Nanobody substitutions against GrdX

The target is the GrdX protein from Eubacteriales: MFDLNKCILVTNNGRAASQYESSFGEIYLLTTYEEVLIKTRDLIYSHHKLLTHPQASSLKPNQTPYRSILLYSEGNRDNMDDIQLIEEAIGAFEKWSAVKRLPKYDEKILYDYQTIDLSMIENVIPKL

The starting nanobody, numbered sequentially along its chain: EVQLVESGGGLVQAGGSLRLSCVASGITSKGRFMAWYRQPPGNERDWVATIFREQTLYADSVKGRFTVSRDNAKNTLYLQMNSLEPEDTATYYCWDYKSDIWGQGTLVTVSS

Predicted structure:
Amino acid sequence: MFDLNKCILVTNNGRAASQYESSFGEIYLLTTYEEVLIKTRDLIYSHHKLLTHPQASSLKPNQTPYRSILLYSEGNRDNMDDIQLIEEAIGAFEKWSAVKRLPKYDEKILYDYQTIDLSMIENVIPKL
Amino acid sequence: EVQLVESGGGLVQAGGSLRLSCVASGITSKGRFMAWYRQPPGNERDWVATIFREQTLYADSVKGRFTVSRDNAKNTLYLQMNSLEPEDTATYYCWDYKSDIWGQGTLVTVSS
């Protein structure tokens, strides 16, 4: 069972940051999807453990502007699987960003993408 | 009821400085996702700076010149504006993300 005070949220989704403002040990609120991936990589290299997959199985990195990732501050030294996952996510982001840029969405559509991203976090928390 | 009251606006010459204040009531501002926005005359409201827990974020146009901070004992959010330019002329608003409440705004005019 994970200690929520040792959980770390890395997100560019303001709704996720606000909803969990009094939860988790740390919350990193960033601006871009890419920044979320890079910060997650830095944490993994600092021996944090992924609690969530850095890629959505149904959405490519160029299909949503938002990403939220949960980590645990007490990983182990052998974290090669997590390193592979985050490097693959960054590679996928770079590949798909070169193919198609996201359109400029209005507020209603952005809100819906924030909801989808937040639901992924909500689905994970009860399993911790 | 959440209320936000901005103050500290005024007329300043280019290169000058001002500090804006936003006093919050009806909430405890500590740790909350709050922001400063500005609305230049005849234009849309633009994001300026965000504070969330101990993090601060800035629009590129103000980075290095503006600093957002919070005094939890006074339940007050600040915007320190240095090296002001005429393009910074706007009404500045304090905003609380969770309640979606805005202050009434404080006018900053930067003269050349």

All structures, and all verdicts on whether binding rises, falls or holds, come from calculation rather than measurement.

Round 1. Problem: Binder F33, in CDR1, rests against target G14 and L29. What does F33→L do? Solution: Predicted affinity increases, and L33 joins the running best. Leucine touches the same residues, so it may simply fit against the helix at G14 more comfortably than a rigid ring.

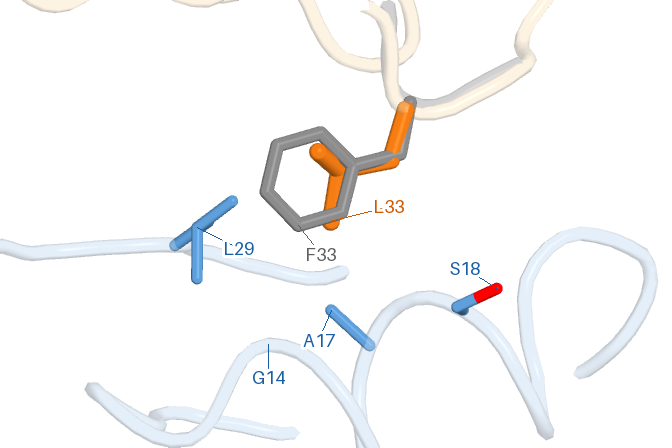
F33→L near target G14 and L29, with the old side chain gray, the new one orange and target residues blue. Only one of the repeated predictions is pictured each time, with dashes for its possible hydrogen bonds; the description keeps to bonds found in a majority of the models.

Round 2. Problem: Binder Q55, in CDR2, hydrogen-bonds to the target backbone at I27 and L29 and leans on Y28. How does Q55→M fare? Solution: It brings a large predicted loss, with no reliable binding pose. Methionine is similar in length but lacks the amide, which probably anchors the loop to this strand.

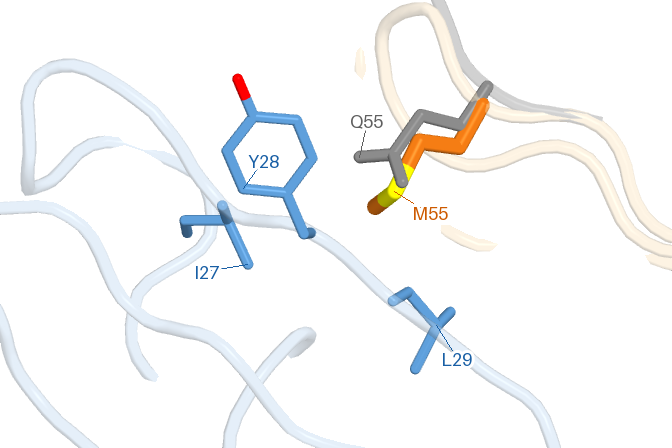
Q55→M, overlaid on the earlier pose, near target I27, Y28 and L29.

Round 3. Problem: Binder Y97, in CDR3, lies against target G14, R15 and S18 and hydrogen-bonds to the R15 backbone. What follows from Y97→Q? Solution: Predicted affinity is essentially unchanged, so Y97 stays. Glutamine touches R15 and hydrogen-bonds to S18. Binder W47 reaches target T31 while some CDR2 contacts lapse, and these shifts may cancel.

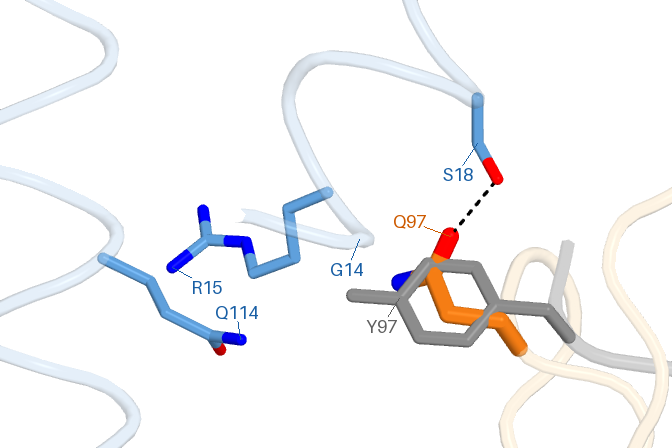
Y97→Q beside target G14, R15 and S18.

Round 4. Problem: Binder F52, in CDR2, nestles among target A17, E21, I27 and L29. What is the effect of F52→W? Solution: The calculation strongly disfavors it and finds no dependable pose. The larger indole is probably too bulky for this hollow between helix and strand.

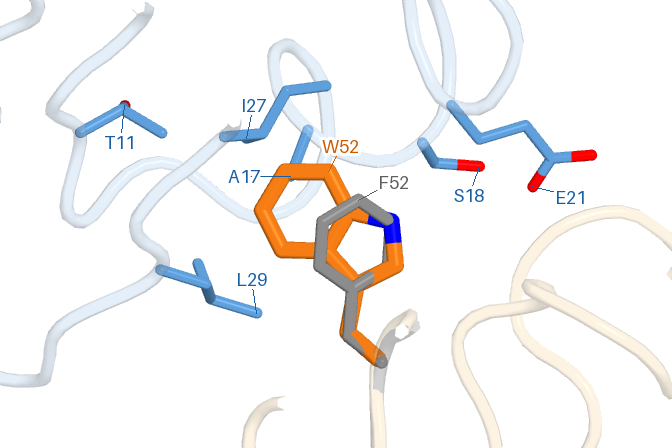
F52→W, overlaid on the earlier pose, near target A17, E21, I27 and L29.

Round 5. Problem: Binder Y97 still lies along target G14, R15 and S18. How does Y97→E compare? Solution: This is a predicted gain, and E97 is carried forward. Glutamate touches R15 and hydrogen-bonds to S18, while binder R45 gains a salt bridge to target E107. The W47 and CDR2 contacts shift much as before. Since glutamine makes the same local contacts without benefit, negative charge near the positive R15 may be what helps.

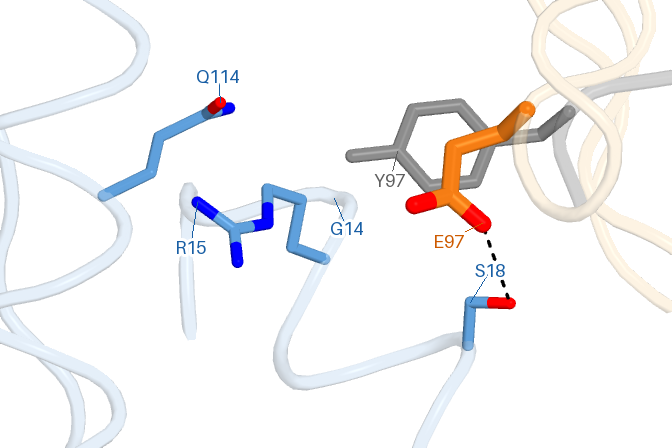
Y97→E beside target G14, R15 and S18.

Round 6. Problem: Binder R53, in CDR2, now only grazes target E21, E26 and I27. What happens with R53→K? Solution: The calculation favors it, and K53 enters the running best. Lysine settles against E21 and hydrogen-bonds to its backbone. Both residues are positive, so the slimmer tip likely makes the difference.

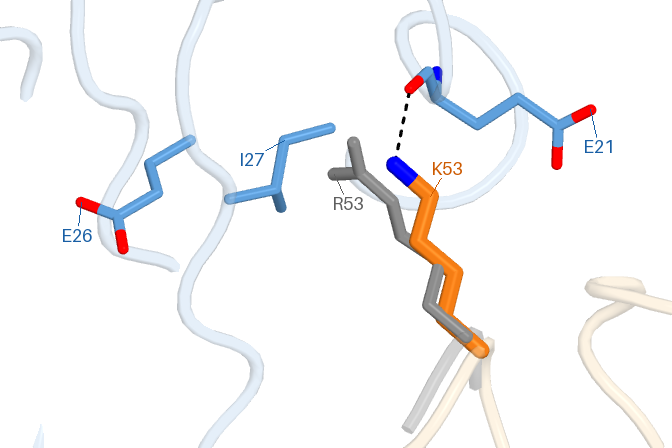
R53→K near target E21, E26 and I27.

Round 7. Problem: Binder E97 touches target R15 and hydrogen-bonds to S18. With K53 in place, what does E97→Y do? Solution: Predicted affinity decreases sharply. Tyrosine contacts both residues, but the hydrogen bond goes, as does the bridge from binder R45 to target E107. This again suggests that an acid suits the site.

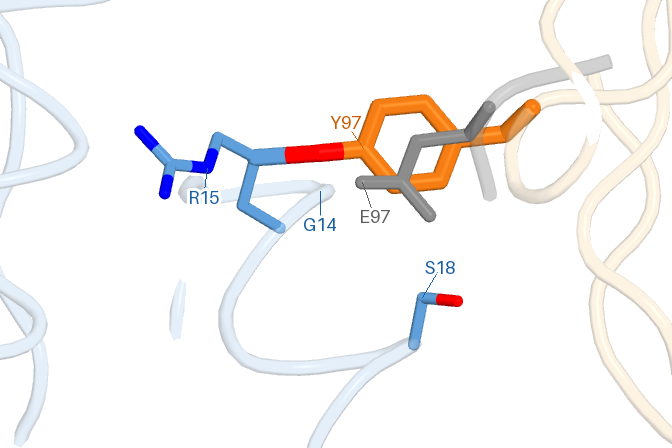
E97→Y beside target G14, R15 and S18.

Round 8. Problem: Binder F52 sits among target A17, E21, I27 and L29. What comes of F52→D? Solution: The predicted loss is large, and no convincing pose emerges. Aspartate would put a negative charge in a mostly nonpolar site, close to the like-charged E21.

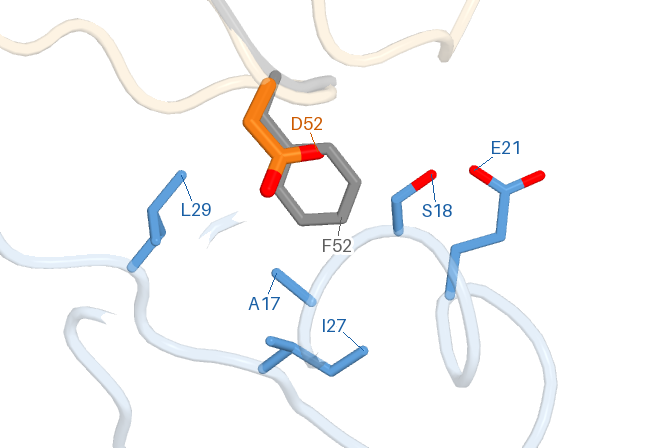
F52→D, overlaid on the earlier pose, near target A17, E21, I27 and L29.

Round 9. Problem: Binder K53 lies against target E21 and bonds to its backbone. How does K53→Y fare? Solution: It is heavily disfavored by the calculation, which cannot place the binder with confidence. A bulky, neutral ring may be unable to take up lysine's position beside E21.

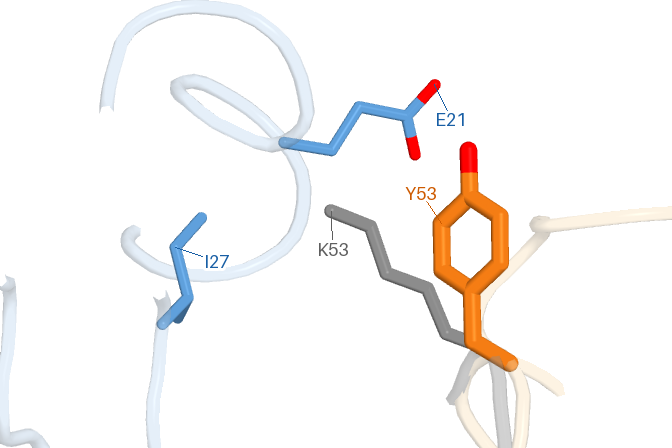
K53→Y, overlaid on the earlier pose, near target E21 and I27.

Round 10. Problem: Binder L33 now touches target G14. What does L33→A change? Solution: Predicted affinity decreases. Alanine still meets G14 and its backbone bonds to target S18, while binder E97 trades its S18 hydrogen bond for bonds to target Q114 and the G14 backbone. The methyl group may leave too much space unfilled.

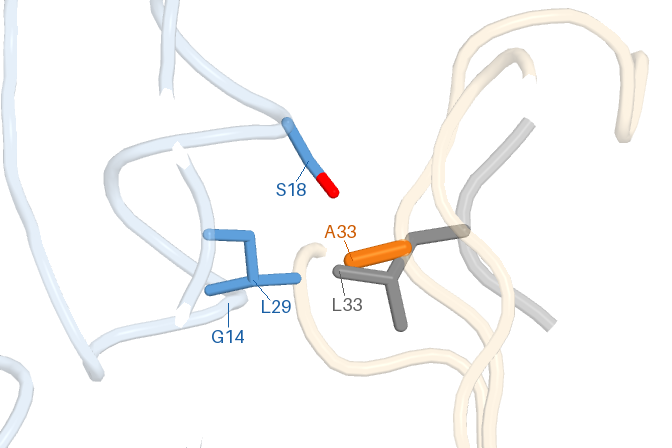
L33→A near target G14, S18 and L29.

Round 11. Problem: The ring of binder F52 contacts target A17, E21, I27 and L29. What about F52→I? Solution: A steep predicted loss follows, with no trustworthy pose. Hydrophobicity alone seems insufficient, as a short, branched chain probably cannot span the site like a flat ring.

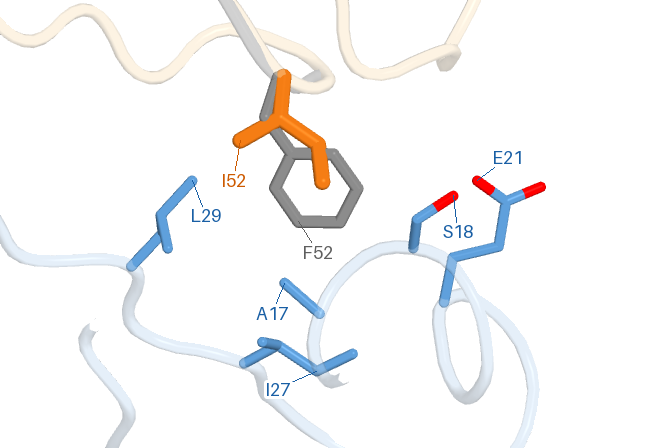
F52→I, overlaid on the earlier pose, near target A17, E21, I27 and L29.

Round 12. Problem: Binder L33 rests on target G14. How does L33→M compare? Solution: The calculation disfavors it. Methionine keeps that contact, but binder E97 slips away from target R15. The longer, more flexible chain may disturb the neighboring fit.

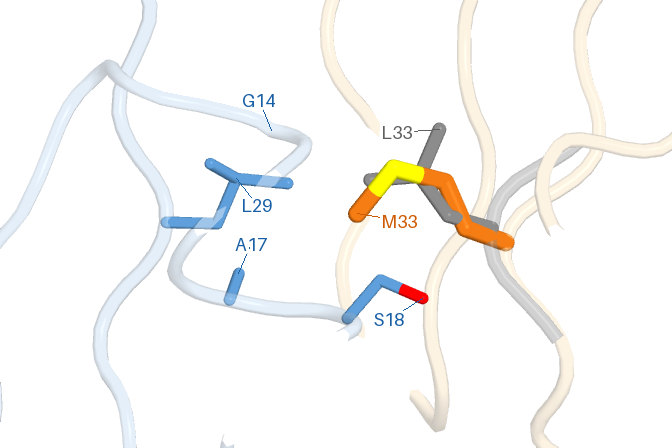
L33→M near target G14, A17, S18 and L29.

Round 13. Problem: Binder K53 hydrogen-bonds to the backbone of target E21. What results from K53→H? Solution: Predicted affinity holds about level, and the running best keeps K53. Histidine also hydrogen-bonds to E21, and binder F52 picks up target S18. Donating a bond to E21 may matter more here than a full positive charge.

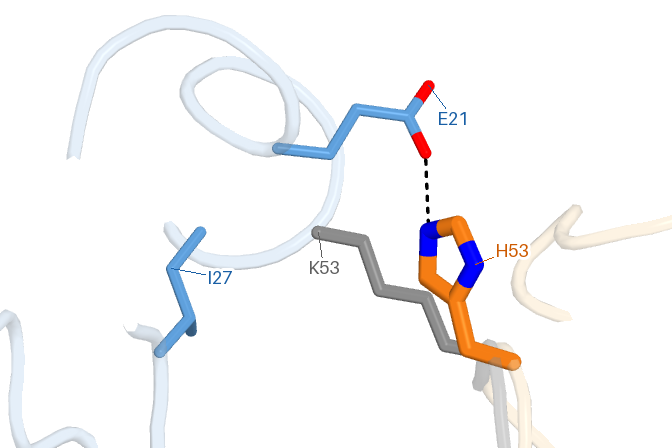
K53→H near target E21 and I27.

Round 14. Problem: Binder F52 occupies the space between target A17, E21, I27 and L29. What does F52→G do? Solution: Predicted affinity falls steeply, and the pose becomes uncertain. Removing the side chain presumably empties the site and may loosen CDR2.

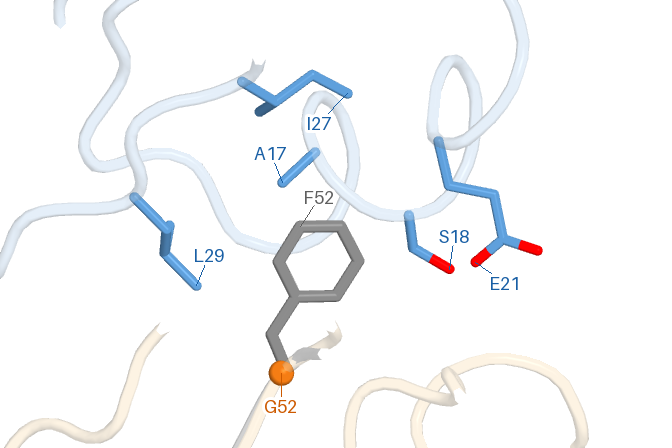
F52→G, overlaid on the earlier pose, near target A17, E21, I27 and L29.

Round 15. Problem: Binder T50, in CDR2, just brushes target L29. What is the effect of T50→S? Solution: The result is a predicted loss. Serine makes no lasting contact with the target. So faint an original contact explains little, though threonine's methyl may support nearby side chains.

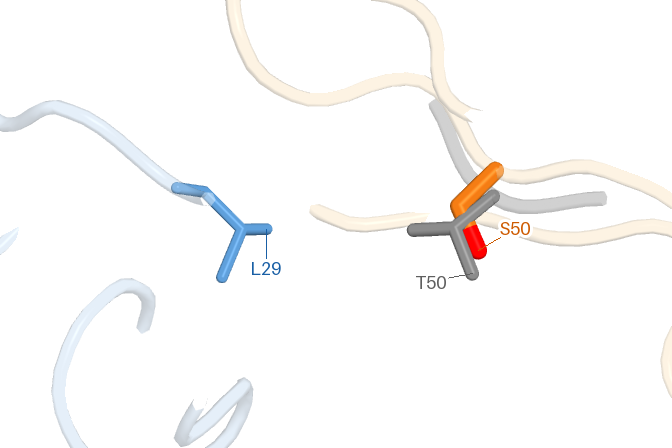
T50→S near target L29.

Round 16. Problem: Binder L57, in CDR2, lies against target L29 and L30. How does L57→K fare? Solution: Predicted affinity decreases greatly. Lysine keeps L30 but loses L29, and binder W47 parts from target T31. A charged side chain is probably a poor partner for these leucines.

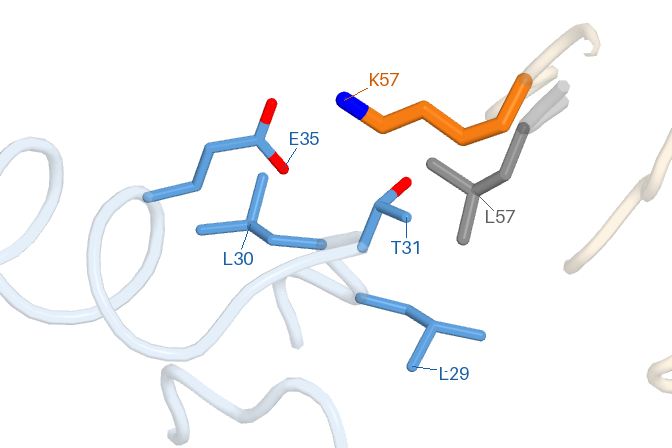
L57→K near target L29, L30 and T31.

Round 17. Problem: Binder L57 covers target L29 and L30. What happens with L57→M? Solution: It is disfavored by the calculation, though less than lysine. Methionine touches both leucines and also target T31, so the contacts do not explain the loss. Leucine's compact shape may simply fit better.

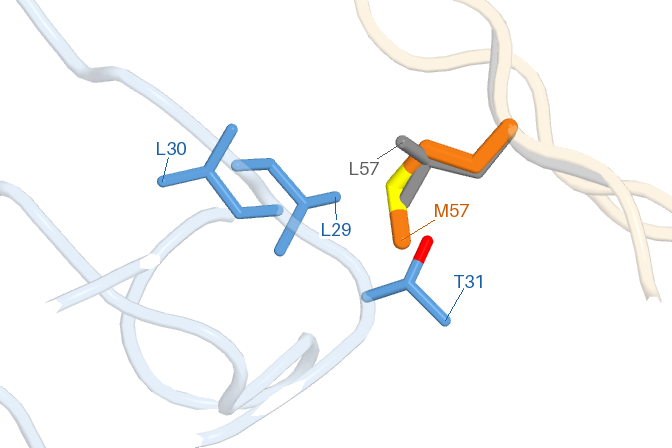
L57→M near target L29, L30 and T31.

The best design overall carries F33→L/R53→K/Y97→E. It shows a large predicted gain over the start, with an interface modelled at moderate confidence.

Its sequence is: EVQLVESGGGLVQAGGSLRLSCVASGITSKGRLMAWYRQPPGNERDWVATIFKEQTLYADSVKGRFTVSRDNAKNTLYLQMNSLEPEDTATYYCWDEKSDIWGQGTLVTVSS

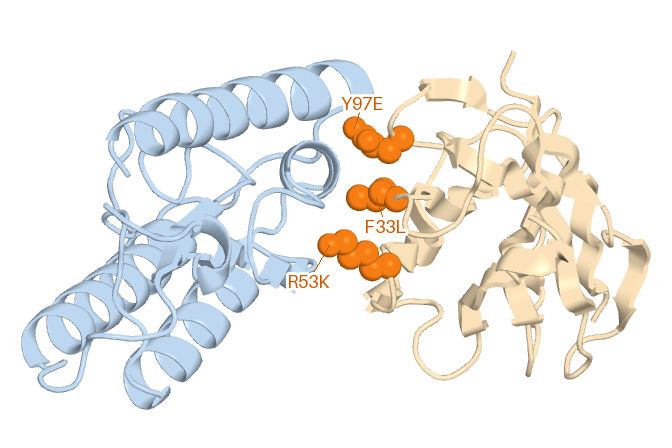
The final complex, with the target pale blue, the binder pale orange and side chains that differ from the start as orange spheres.

What does GrdX want from a binder? The predictions favor phenylalanine at binder position 52, among target A17, E21, I27 and L29, and glutamine at 55 to bond with the strand backbone. They favor leucine at 33 against target G14, leucine at 57 against target L29 and L30, and threonine over serine at 50. Among the polar contacts, they favor glutamate at 97 beside target R15 and S18, and lysine or histidine at 53 to bond with target E21. Binder R45, D46 and K98 form modelled salt bridges with target E107, K104 and E21 respectively, and binder W47 touches target T31, but none of these positions is tested.

The calculations argue most strongly against changing the size or chemistry of binder F52, removing the amide at 55, placing lysine at 57, or putting tyrosine at 53 or back at 97. Even swapping either leucine for methionine is a predicted loss, which suggests that side-chain shape counts alongside hydrophobicity.